A tyrosine on a β-strand was the landmark of this site on the target, a Regulator of ribonuclease activity B domain-containing protein from Gammaproteobacteria. The surface around it comprised strands bearing acidic side chains, a helical stretch and an acidic loop.

Target sequence: MNRDLALFPQDNVGDALWQMMIDGDDLNQAREIEFSVIFPNEEAALKFGQLLLENNQKLSFCPYEGNDDFPWEITAYPFVGASYENISSYQNLLISSAEPLGGQYDGFYCAAV

Starting nanobody (VHH): QWQLVESGGGLVQAGGSLRLSCTASGFKRRFRGTAWYRQTAGNEREWVAFIRHDGLIEYAKSVKGRFTISRDNAKNTVYLQMNSLKPEDTAVYYCATSLKLRMPGLMDHWGQGTPVTVSS

Here is the predicted structure of the unmutated complex.
């Protein structure tokens, strides 16, 4: 099976999706995908969470022990197909939305279905 | 300052079992997840098992049903129980981790590896 670099670019997102596809996942099937954003203070995290809620986006909010400078985490759970475009577009949306609040994008996790 | 140390590798006959250990020291922060990888000569490392801090577990298809990953938080240790071993499981086994939310194939902190040989 040849990797189509247009669908699976050689970066973290493309590599993850390519591995999922060769393992037999149907990437077109929608699933909840986890996207993590971390914040330097609780107020910033809550403002970001409010933005997500205003857009009907499922989320979780908790303390984060992985980085002392960013002790608050919002995780967003969009229900979408696992395409490169969907994941990279949502990642970019979260980065641009978090930056004015001092937030930092901290990765994604996509479960196989 | 941080260190991941694998142990438990060795020589075992096909059909046998082996338990690998990965002990973390010098880390003051919580890992998001820990994965076992393996590498055969001339090939890229491939992940085989993954355990996330919240208890999520994933296996590569080639080992599912034969390998079991588990964690002992009191010892800062992640285990890989390898049963029904086959000659194709022969590899250097690495544990790896990340402070970020990552898919199992994208870990970024590595141990030095422990060799496993499965003889026919």
């Amino acid at each position: 099976m040849n990797r189509d670099l247009a669908l699976f670019p050689q970066d973290n997102v493309g590599d993850a999706l390519w591995q999922m596809m060769i393992d037999g996942d149907d990437l077109n099937q929608a699933r909840e995908i986890e996207f993590s954003v971390i914040f330097p203070n609780e107020e910033a995290a809550l403002k970001f969470g409010q933005l997500l809620l205003e857009n009907n986006q499922k989320l979780s909010f908790c303390p984060y022990e992985g980085n002392d400078d960013f002790p608050w985490e919002i995780t967003a759970y969009p229900f979408v197909g696992a395409s490169y475009e969907n994941i990279s577009s949502y990642q970019n949306l979260l980065i641009s939305s978090a930056e004015p609040l001092g937030g930092q994008y901290d990765g994604f996790y996509c479960a196989a279905v | 300052q941080w260190q991941l140390v694998e142990s438990g590798g060795g020589l075992v006959q096909a059909g046998g079992s082996l338990r690998l250990s990965c002990t973390a020291s010098g880390f003051k922060r919580r890992f998001r997840g820990t994965a076992w990888y393996r590498q055969t000569a001339g090939n890229e490392r491939e992940w085989v098992a993954f355990i996330r801090h919240d208890g999520l577990i994933e296996y590569a298809k080639s080992v599912k049903g034969r390998f079991t990953i588990s964690r002992d938080n009191a010892k800062n240790t992640v285990y890989l129980q390898m049963n029904s071993l086959k000659p194709e499981d022969t590899a250097v086994y690495y544990c790896a981790t990340s402070l970020k939310l990552r898919m199992p194939g994208l870990m970024d902190h590595w141990g030095q590896g422990t060799p496993v040989t499965v003889s026919s």

That tyrosine, target Y109, met binder L56 and E58 from CDR2 and L101 and M103 from CDR3, while binder R30, R32 and R52 paired with target carboxylates. Numbering is sequential along each chain, not an antibody scheme, and mutated positions always belong to the binder.

All structures and binding effects were computed, not measured. Each design was made from the best one so far, called the reference, and compared with it.

## Design 1: positions 30 and 106

R to L at position 30, with L to R at position 106, greatly reduced predicted binding. In CDR1, L30 still touched target E65 but could not form the salt bridge. In CDR3, R106 gave up packing against target A16 and paired with target D15, a gain that evidently did not offset the losses.

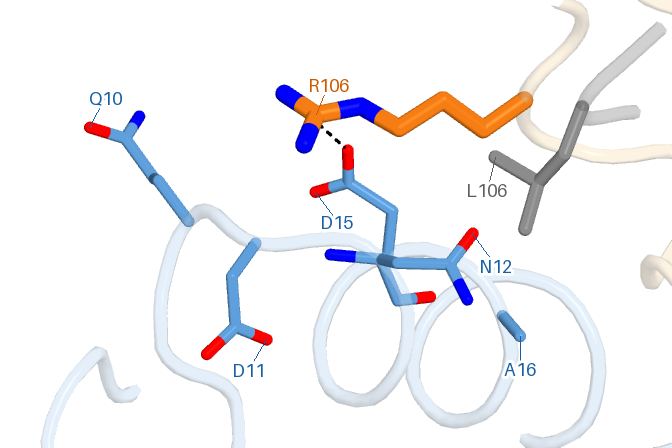
L to R at position 106 beside target Q10, D11, N12, D15 and A16, with the old side chain gray, the new one orange and target residues blue. In every panel, a dashed line is a polar contact in that particular model; the description keeps to bonds found in a majority of the models.

## Design 2: positions 104 and 106

With P to L at position 104 and L to E at position 106, predicted binding was reduced. L104 reached target A16 and Q19, whereas the proline had only grazed the target. E106 exchanged leucine's packing for a backbone hydrogen bond to target N12, and its charge may have been unwelcome near target D15.

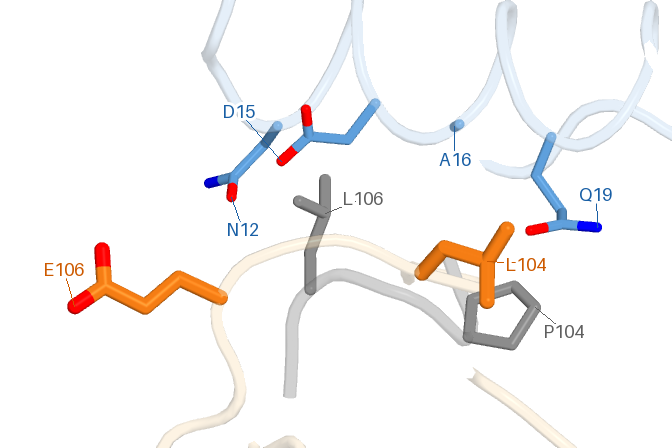
L to E at position 106 and P to L at position 104 near target N12, D15, A16 and Q19, with the old binder laid onto the new pose.

## Design 3: positions 32 and 52

R to F at position 32 and R to W at position 52 sharply reduced predicted binding. R32 had bridged to target E73 and D106 and hydrogen-bonded to target S36, while R52 had paired with target E34. The variant could not be placed reliably, but neutral aromatic rings cannot replace those salt bridges.

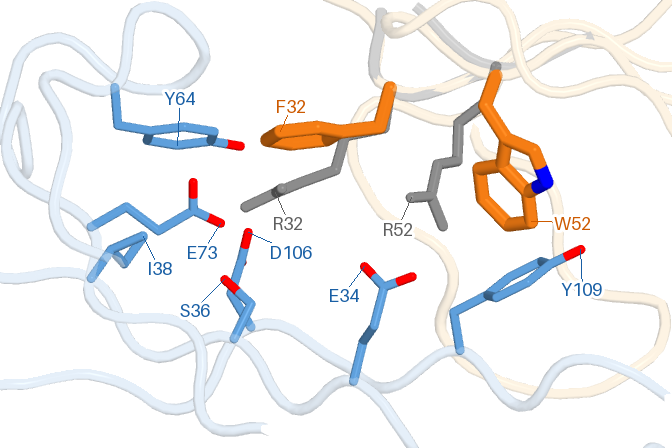
R to F at position 32 and R to W at position 52, laid onto the earlier pose, with target E34, S36, Y64, E73, D106 and Y109.

## Design 4: positions 56 and 101

Combining L to G at position 56 with L to V at position 101 left predicted binding much reduced. Both leucines had rested on target Y109, and L101 also covered target E34, S36, G107 and F108. No dependable complex emerged, so it is only an inference that the smaller residues left too much of this surface bare.

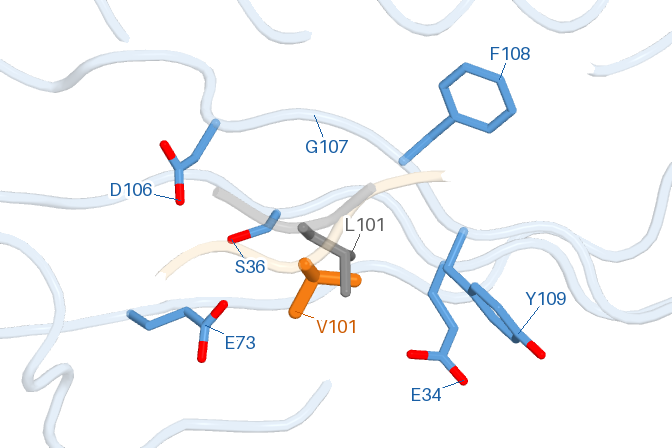
L to V at position 101 among target E34, S36, D106, G107, F108 and Y109.

## Design 5: positions 52 and 102

After R to K at position 52 and R to Y at position 102, predicted binding was strongly reduced. K52 kept the salt bridge to target E34 and added contact with target Y109, and position 102 stayed peripheral. The contacts did not explain the drop.

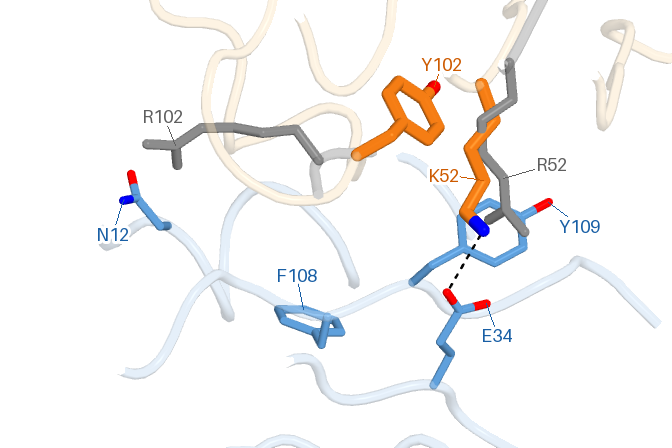
R to K at position 52 and R to Y at position 102, with target N12, E34, F108 and Y109.

## Design 6: positions 100 and 101

K to T at position 100, paired with L to R at position 101, greatly reduced predicted binding. K100 had leaned on target D106, and L101 had lain across the strands with its backbone hydrogen-bonded to target D106 and F108. The new arrangement was uncertain, but a long, charged arginine plausibly fitted leucine's place poorly despite the acids nearby.

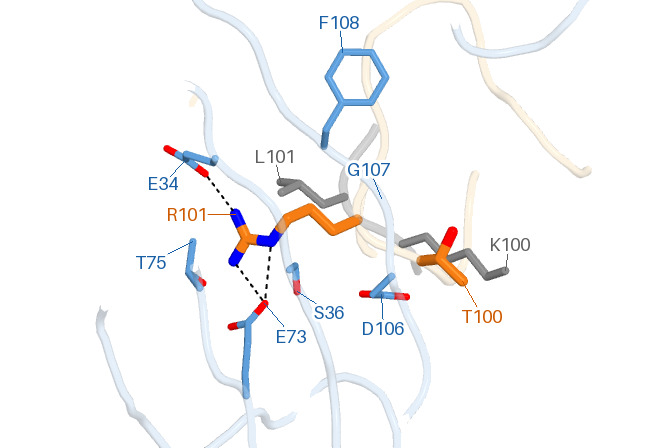
L to R at position 101 and K to T at position 100, with target E34, S36, E73, T75, D106 and F108.

## Design 7: positions 100 and 102

This design carried K to Y at position 100 and R to T at position 102, and predicted binding was reduced. Y100 lay against target D106 as lysine had, T102 remained marginal, and binder R29 even gained bonds to target Y64 and D106. The contacts offered no clear cause, though removing two positive charges near an acidic surface may have mattered.

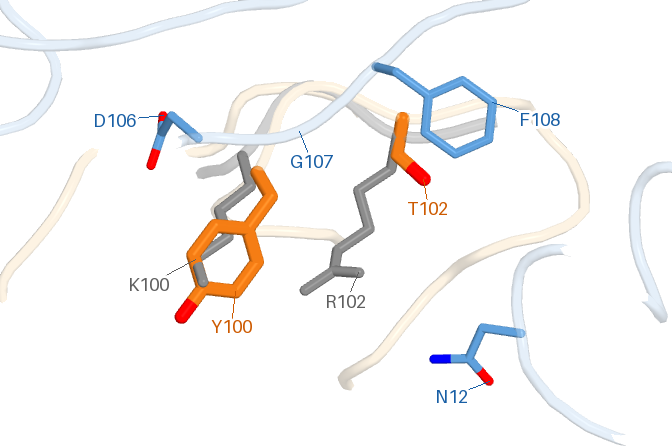
R to T at position 102 and K to Y at position 100, with target N12, D106, G107 and F108.

## Design 8: positions 102 and 106

R to Y at position 102 plus L to T at position 106 reduced predicted binding substantially. Y102 settled against target Y109, while the shorter T106 kept target N12 but lost A16. Both designs containing Y102 had now fared badly, although neither tested it alone.

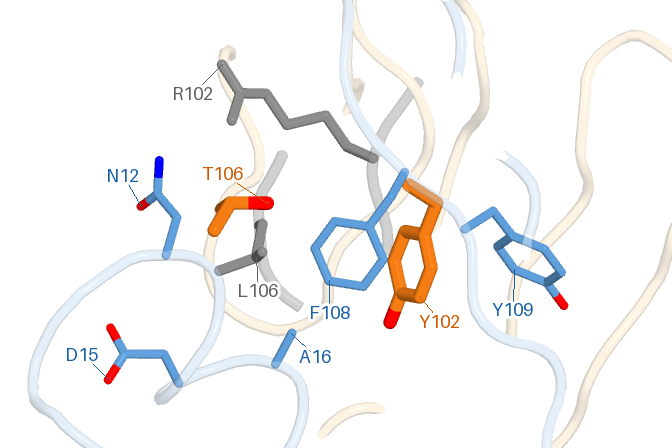
R to Y at position 102 and L to T at position 106, with target N12, D15, A16, F108 and Y109.

## Design 9: positions 32 and 106

With R to Q at position 32 and L to V at position 106, predicted binding was severely reduced. There was no trustworthy pose to inspect. Glutamine can hydrogen-bond but lacks the charge with which R32 engaged target E73 and D106, and valine may have reached the target helix less well than leucine.

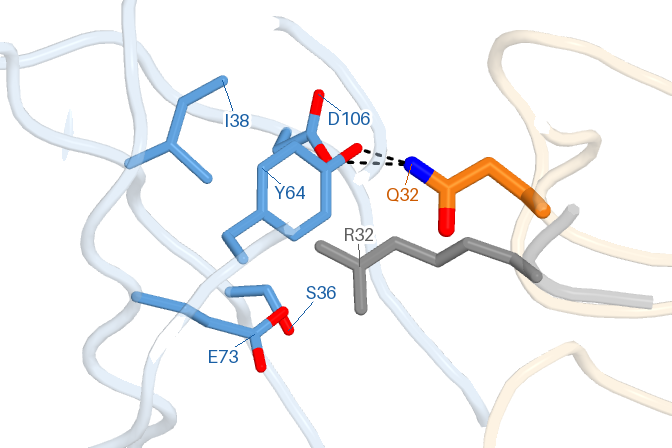
R to Q at position 32 among target S36, I38, Y64, E73 and D106.

## Design 10: positions 58 and 100

E to V at position 58 and K to S at position 100 improved predicted binding. Serine's small hydroxyl group hydrogen-bonded to target D106, where lysine had only packed, and binder K28 gained a salt bridge to target D68. V58 lost the hydrogen bond to target Y109, and binder L101 its backbone bond to target F108, but shedding a negative charge may have helped. Both mutations entered the reference, their contributions unseparated.

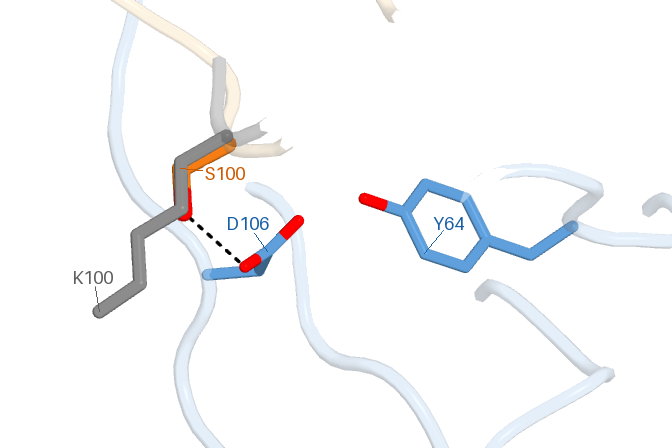
K to S at position 100 beside target Y64 and D106.

## Design 11: positions 28 and 100

K to N at position 28, together with S to T at position 100, reduced predicted binding. N28 lost the salt bridge to target D68. T100 still touched target D106 but no longer hydrogen-bonded to it, perhaps because the added methyl group turned the hydroxyl away.

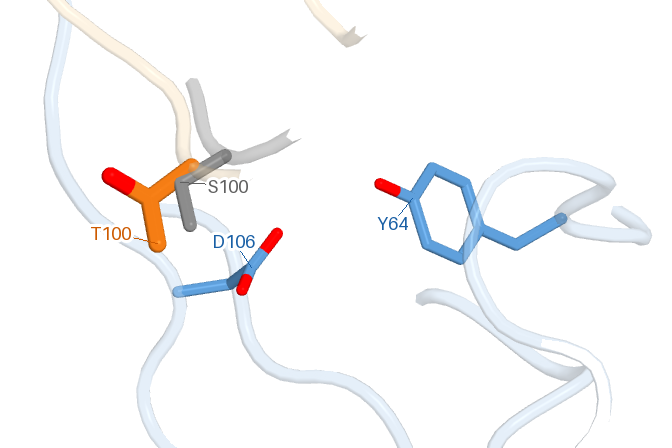
S to T at position 100 beside target Y64 and D106.

## Design 12: positions 30 and 100

Following R to G at position 30 and S to N at position 100, predicted binding was greatly reduced. Glycine removed the side chain that had paired with target E65, and asparagine may have been too large to copy serine's bond to target D106. The pose was too uncertain to confirm either explanation.

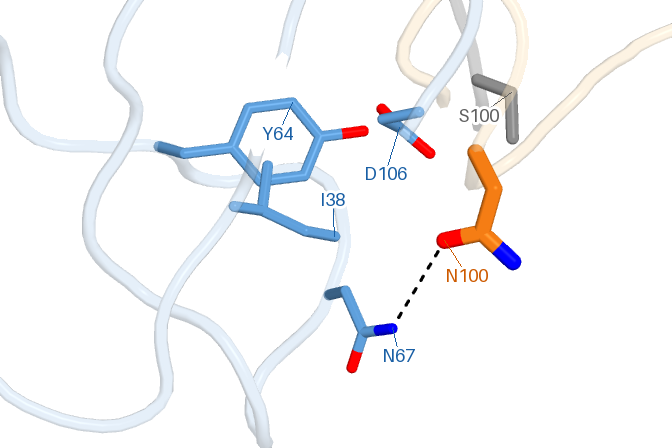
S to N at position 100 with target I38, Y64, N67 and D106.

## Design 13: positions 56 and 102

L to G at position 56 and R to G at position 102 left predicted binding heavily reduced, with no reliable placement. L56 had packed against target Y109, whereas R102 had only brushed the target. Beyond the lost packing, two glycines could have loosened CDR2 and CDR3.

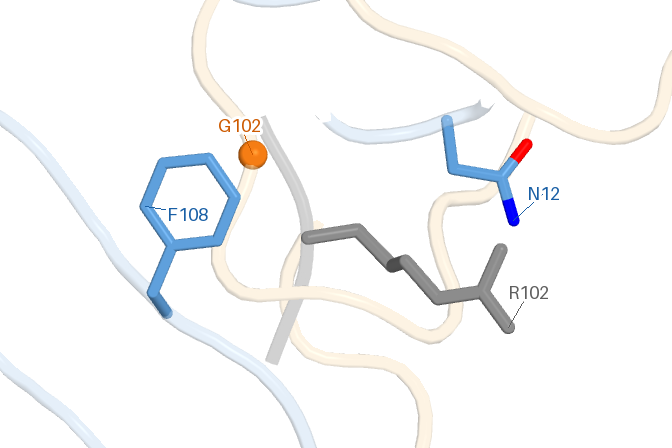
R to G at position 102 near target N12 and F108.

## Design 14: positions 101 and 103

L to Q at position 101 and M to Q at position 103 markedly reduced predicted binding. Q101 lost all of leucine's strand contacts, and neighbouring binder L99 and S100 lost their hydrogen bonds, suggesting that the loop had shifted. Q103 gave up target M20 and F108 but bonded to the backbone of target C110.

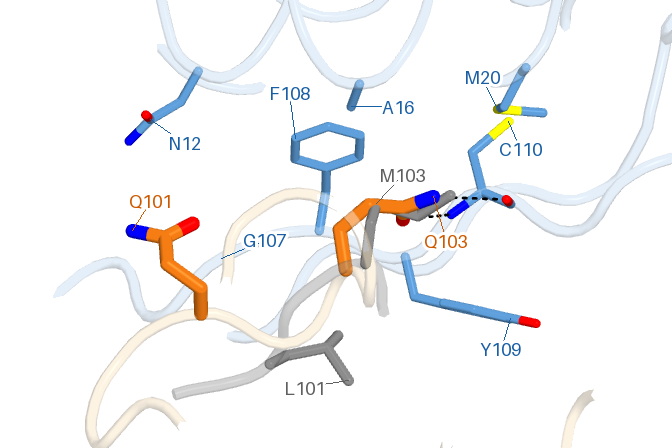
M to Q at position 103 and L to Q at position 101, with target N12, A16, M20, F108, Y109 and C110.

## Design 15: positions 102 and 106

With R to D at position 102 and L to S at position 106, predicted binding was much reduced. S106 scarcely reached target N12, where leucine had packed, and binder L99 and S100 lost their bonds to target Y64 and D106. D102 made little contact, but its charge may have been repelled by the acidic site.

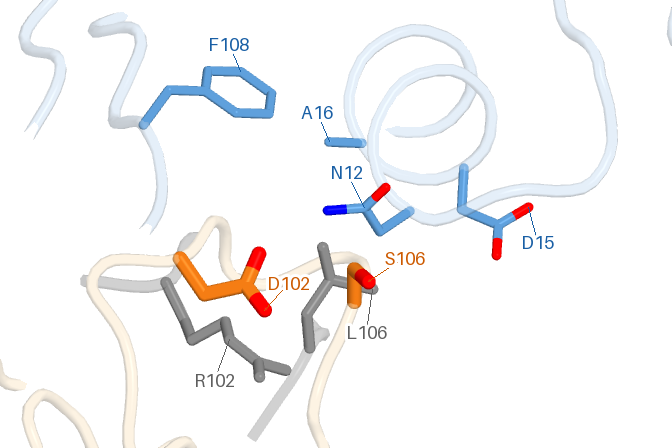
R to D at position 102 and L to S at position 106, with target N12, D15, A16 and F108.

## Design 16: positions 30 and 102

This design combined R to K at position 30 with R to A at position 102, and predicted binding was improved. K30 preserved the salt bridge to target E65, and alanine trimmed a little-used side chain without introducing glycine's flexibility. Binder R29 gained a hydrogen bond to the backbone of target G66 and contact with target N67, possibly outweighing the lost bridge from binder K28 to target D68. Both mutations were carried forward.

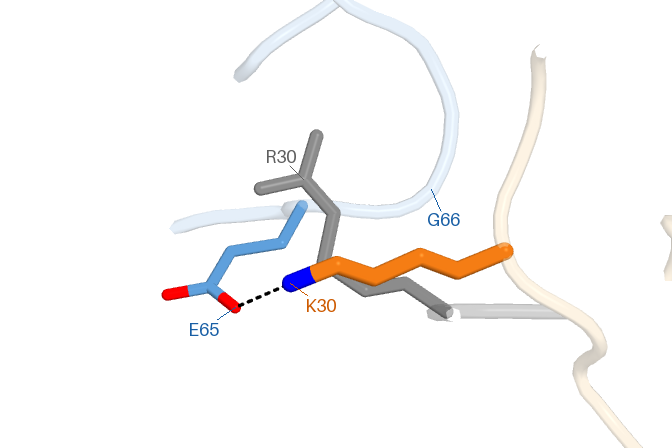
R to K at position 30 beside target E65 and G66, with the old binder laid onto the new pose.

## Design 17: positions 29 and 101

R to N at position 29 and L to N at position 101 sharply reduced predicted binding. N29 kept target N67 but let go of G66. N101 made both backbone bonds to target D106 and F108, as the reference now did, yet lost packing on target E34, F108 and Y109. Backbone pairing alone was apparently insufficient.

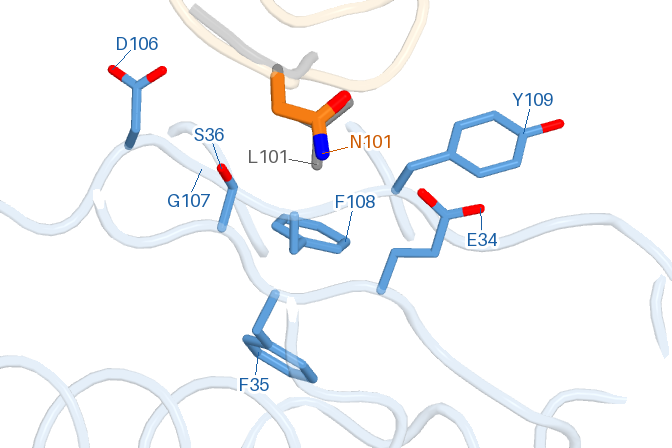
L to N at position 101 among target E34, S36, D106, G107, F108 and Y109.

## Design 18: positions 30 and 100

After K to Q at position 30 and S to K at position 100, predicted binding was greatly reduced. Neutral Q30 lost the salt bridge to target E65, and K100 lost the hydrogen bond to target D106. Net charge stayed the same, suggesting that the placement of charge mattered.

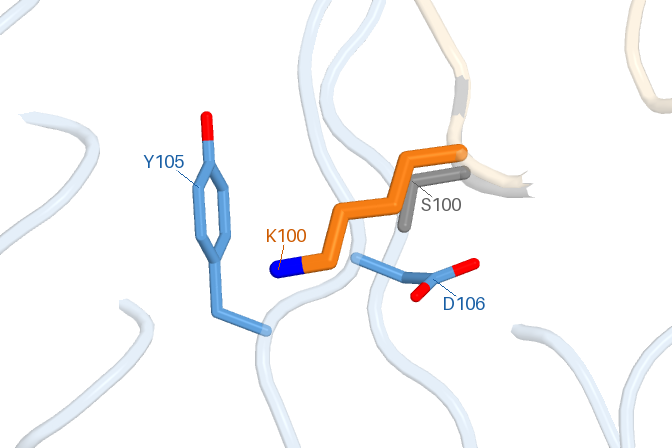
S to K at position 100 beside target Y105 and D106.

## Design 19: positions 50 and 103

F to Y at position 50, with M to N at position 103, improved predicted binding. Y50, like the phenylalanine, only grazed target Y109. N103 surrendered packing on target A16, M20 and F108 but hydrogen-bonded to the backbone of target C110. Binder framework residue W47 gained contact with target Q19 and a hydrogen bond to target D23, perhaps because the smaller side chain at 103 allowed a closer approach. Both mutations were kept.

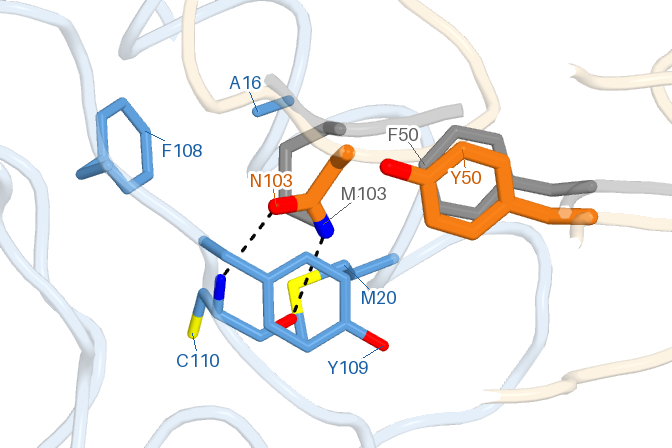
M to N at position 103 and F to Y at position 50, with target A16, M20, F108, Y109 and C110.

## The resulting nanobody

Design 19 was the best overall, with predicted binding greatly improved over the start and a confidently modelled interface. Its new residues were K30, Y50, V58, S100, A102 and N103.

Final sequence: QWQLVESGGGLVQAGGSLRLSCTASGFKRKFRGTAWYRQTAGNEREWVAYIRHDGLIVYAKSVKGRFTISRDNAKNTVYLQMNSLKPEDTAVYYCATSLSLANPGLMDHWGQGTPVTVSS

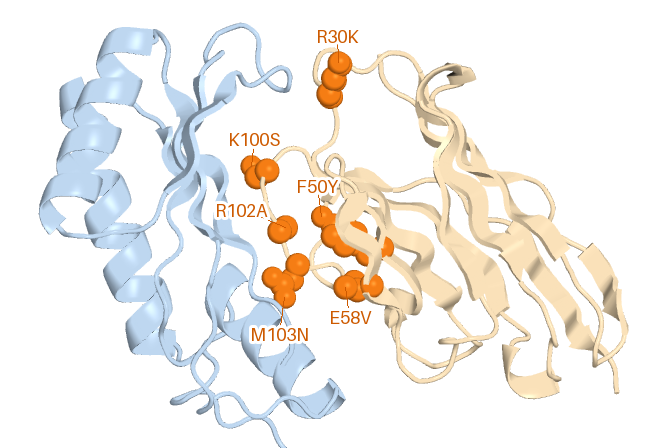
The whole final complex, with the target pale blue, the binder pale orange and side chains that differ from the start as orange spheres.

## What this target wanted

Because mutations came in pairs, preferences at single positions remain inferences. At the centre, the predictions favored leucine at binder position 101, packing across the strands while its backbone paired with target D106 and F108. Small residues suited its flanks: serine at 100 bonding to target D106, alanine at 102, and asparagine at 103 bonding to target C110.

Around this core, they favored positive side chains facing target acids: lysine or arginine at 30 for target E65, arginine at 32 for target E73 and D106, and arginine at 52 for target E34. Binder R29 held the target loop, binder L56 covered target Y109, and binder W47 and L106 met the helix. The predictions disfavored designs that neutralized those salt bridges, replaced the leucines at 56, 101 or 106, enlarged S100, or put glycine into the binding loops.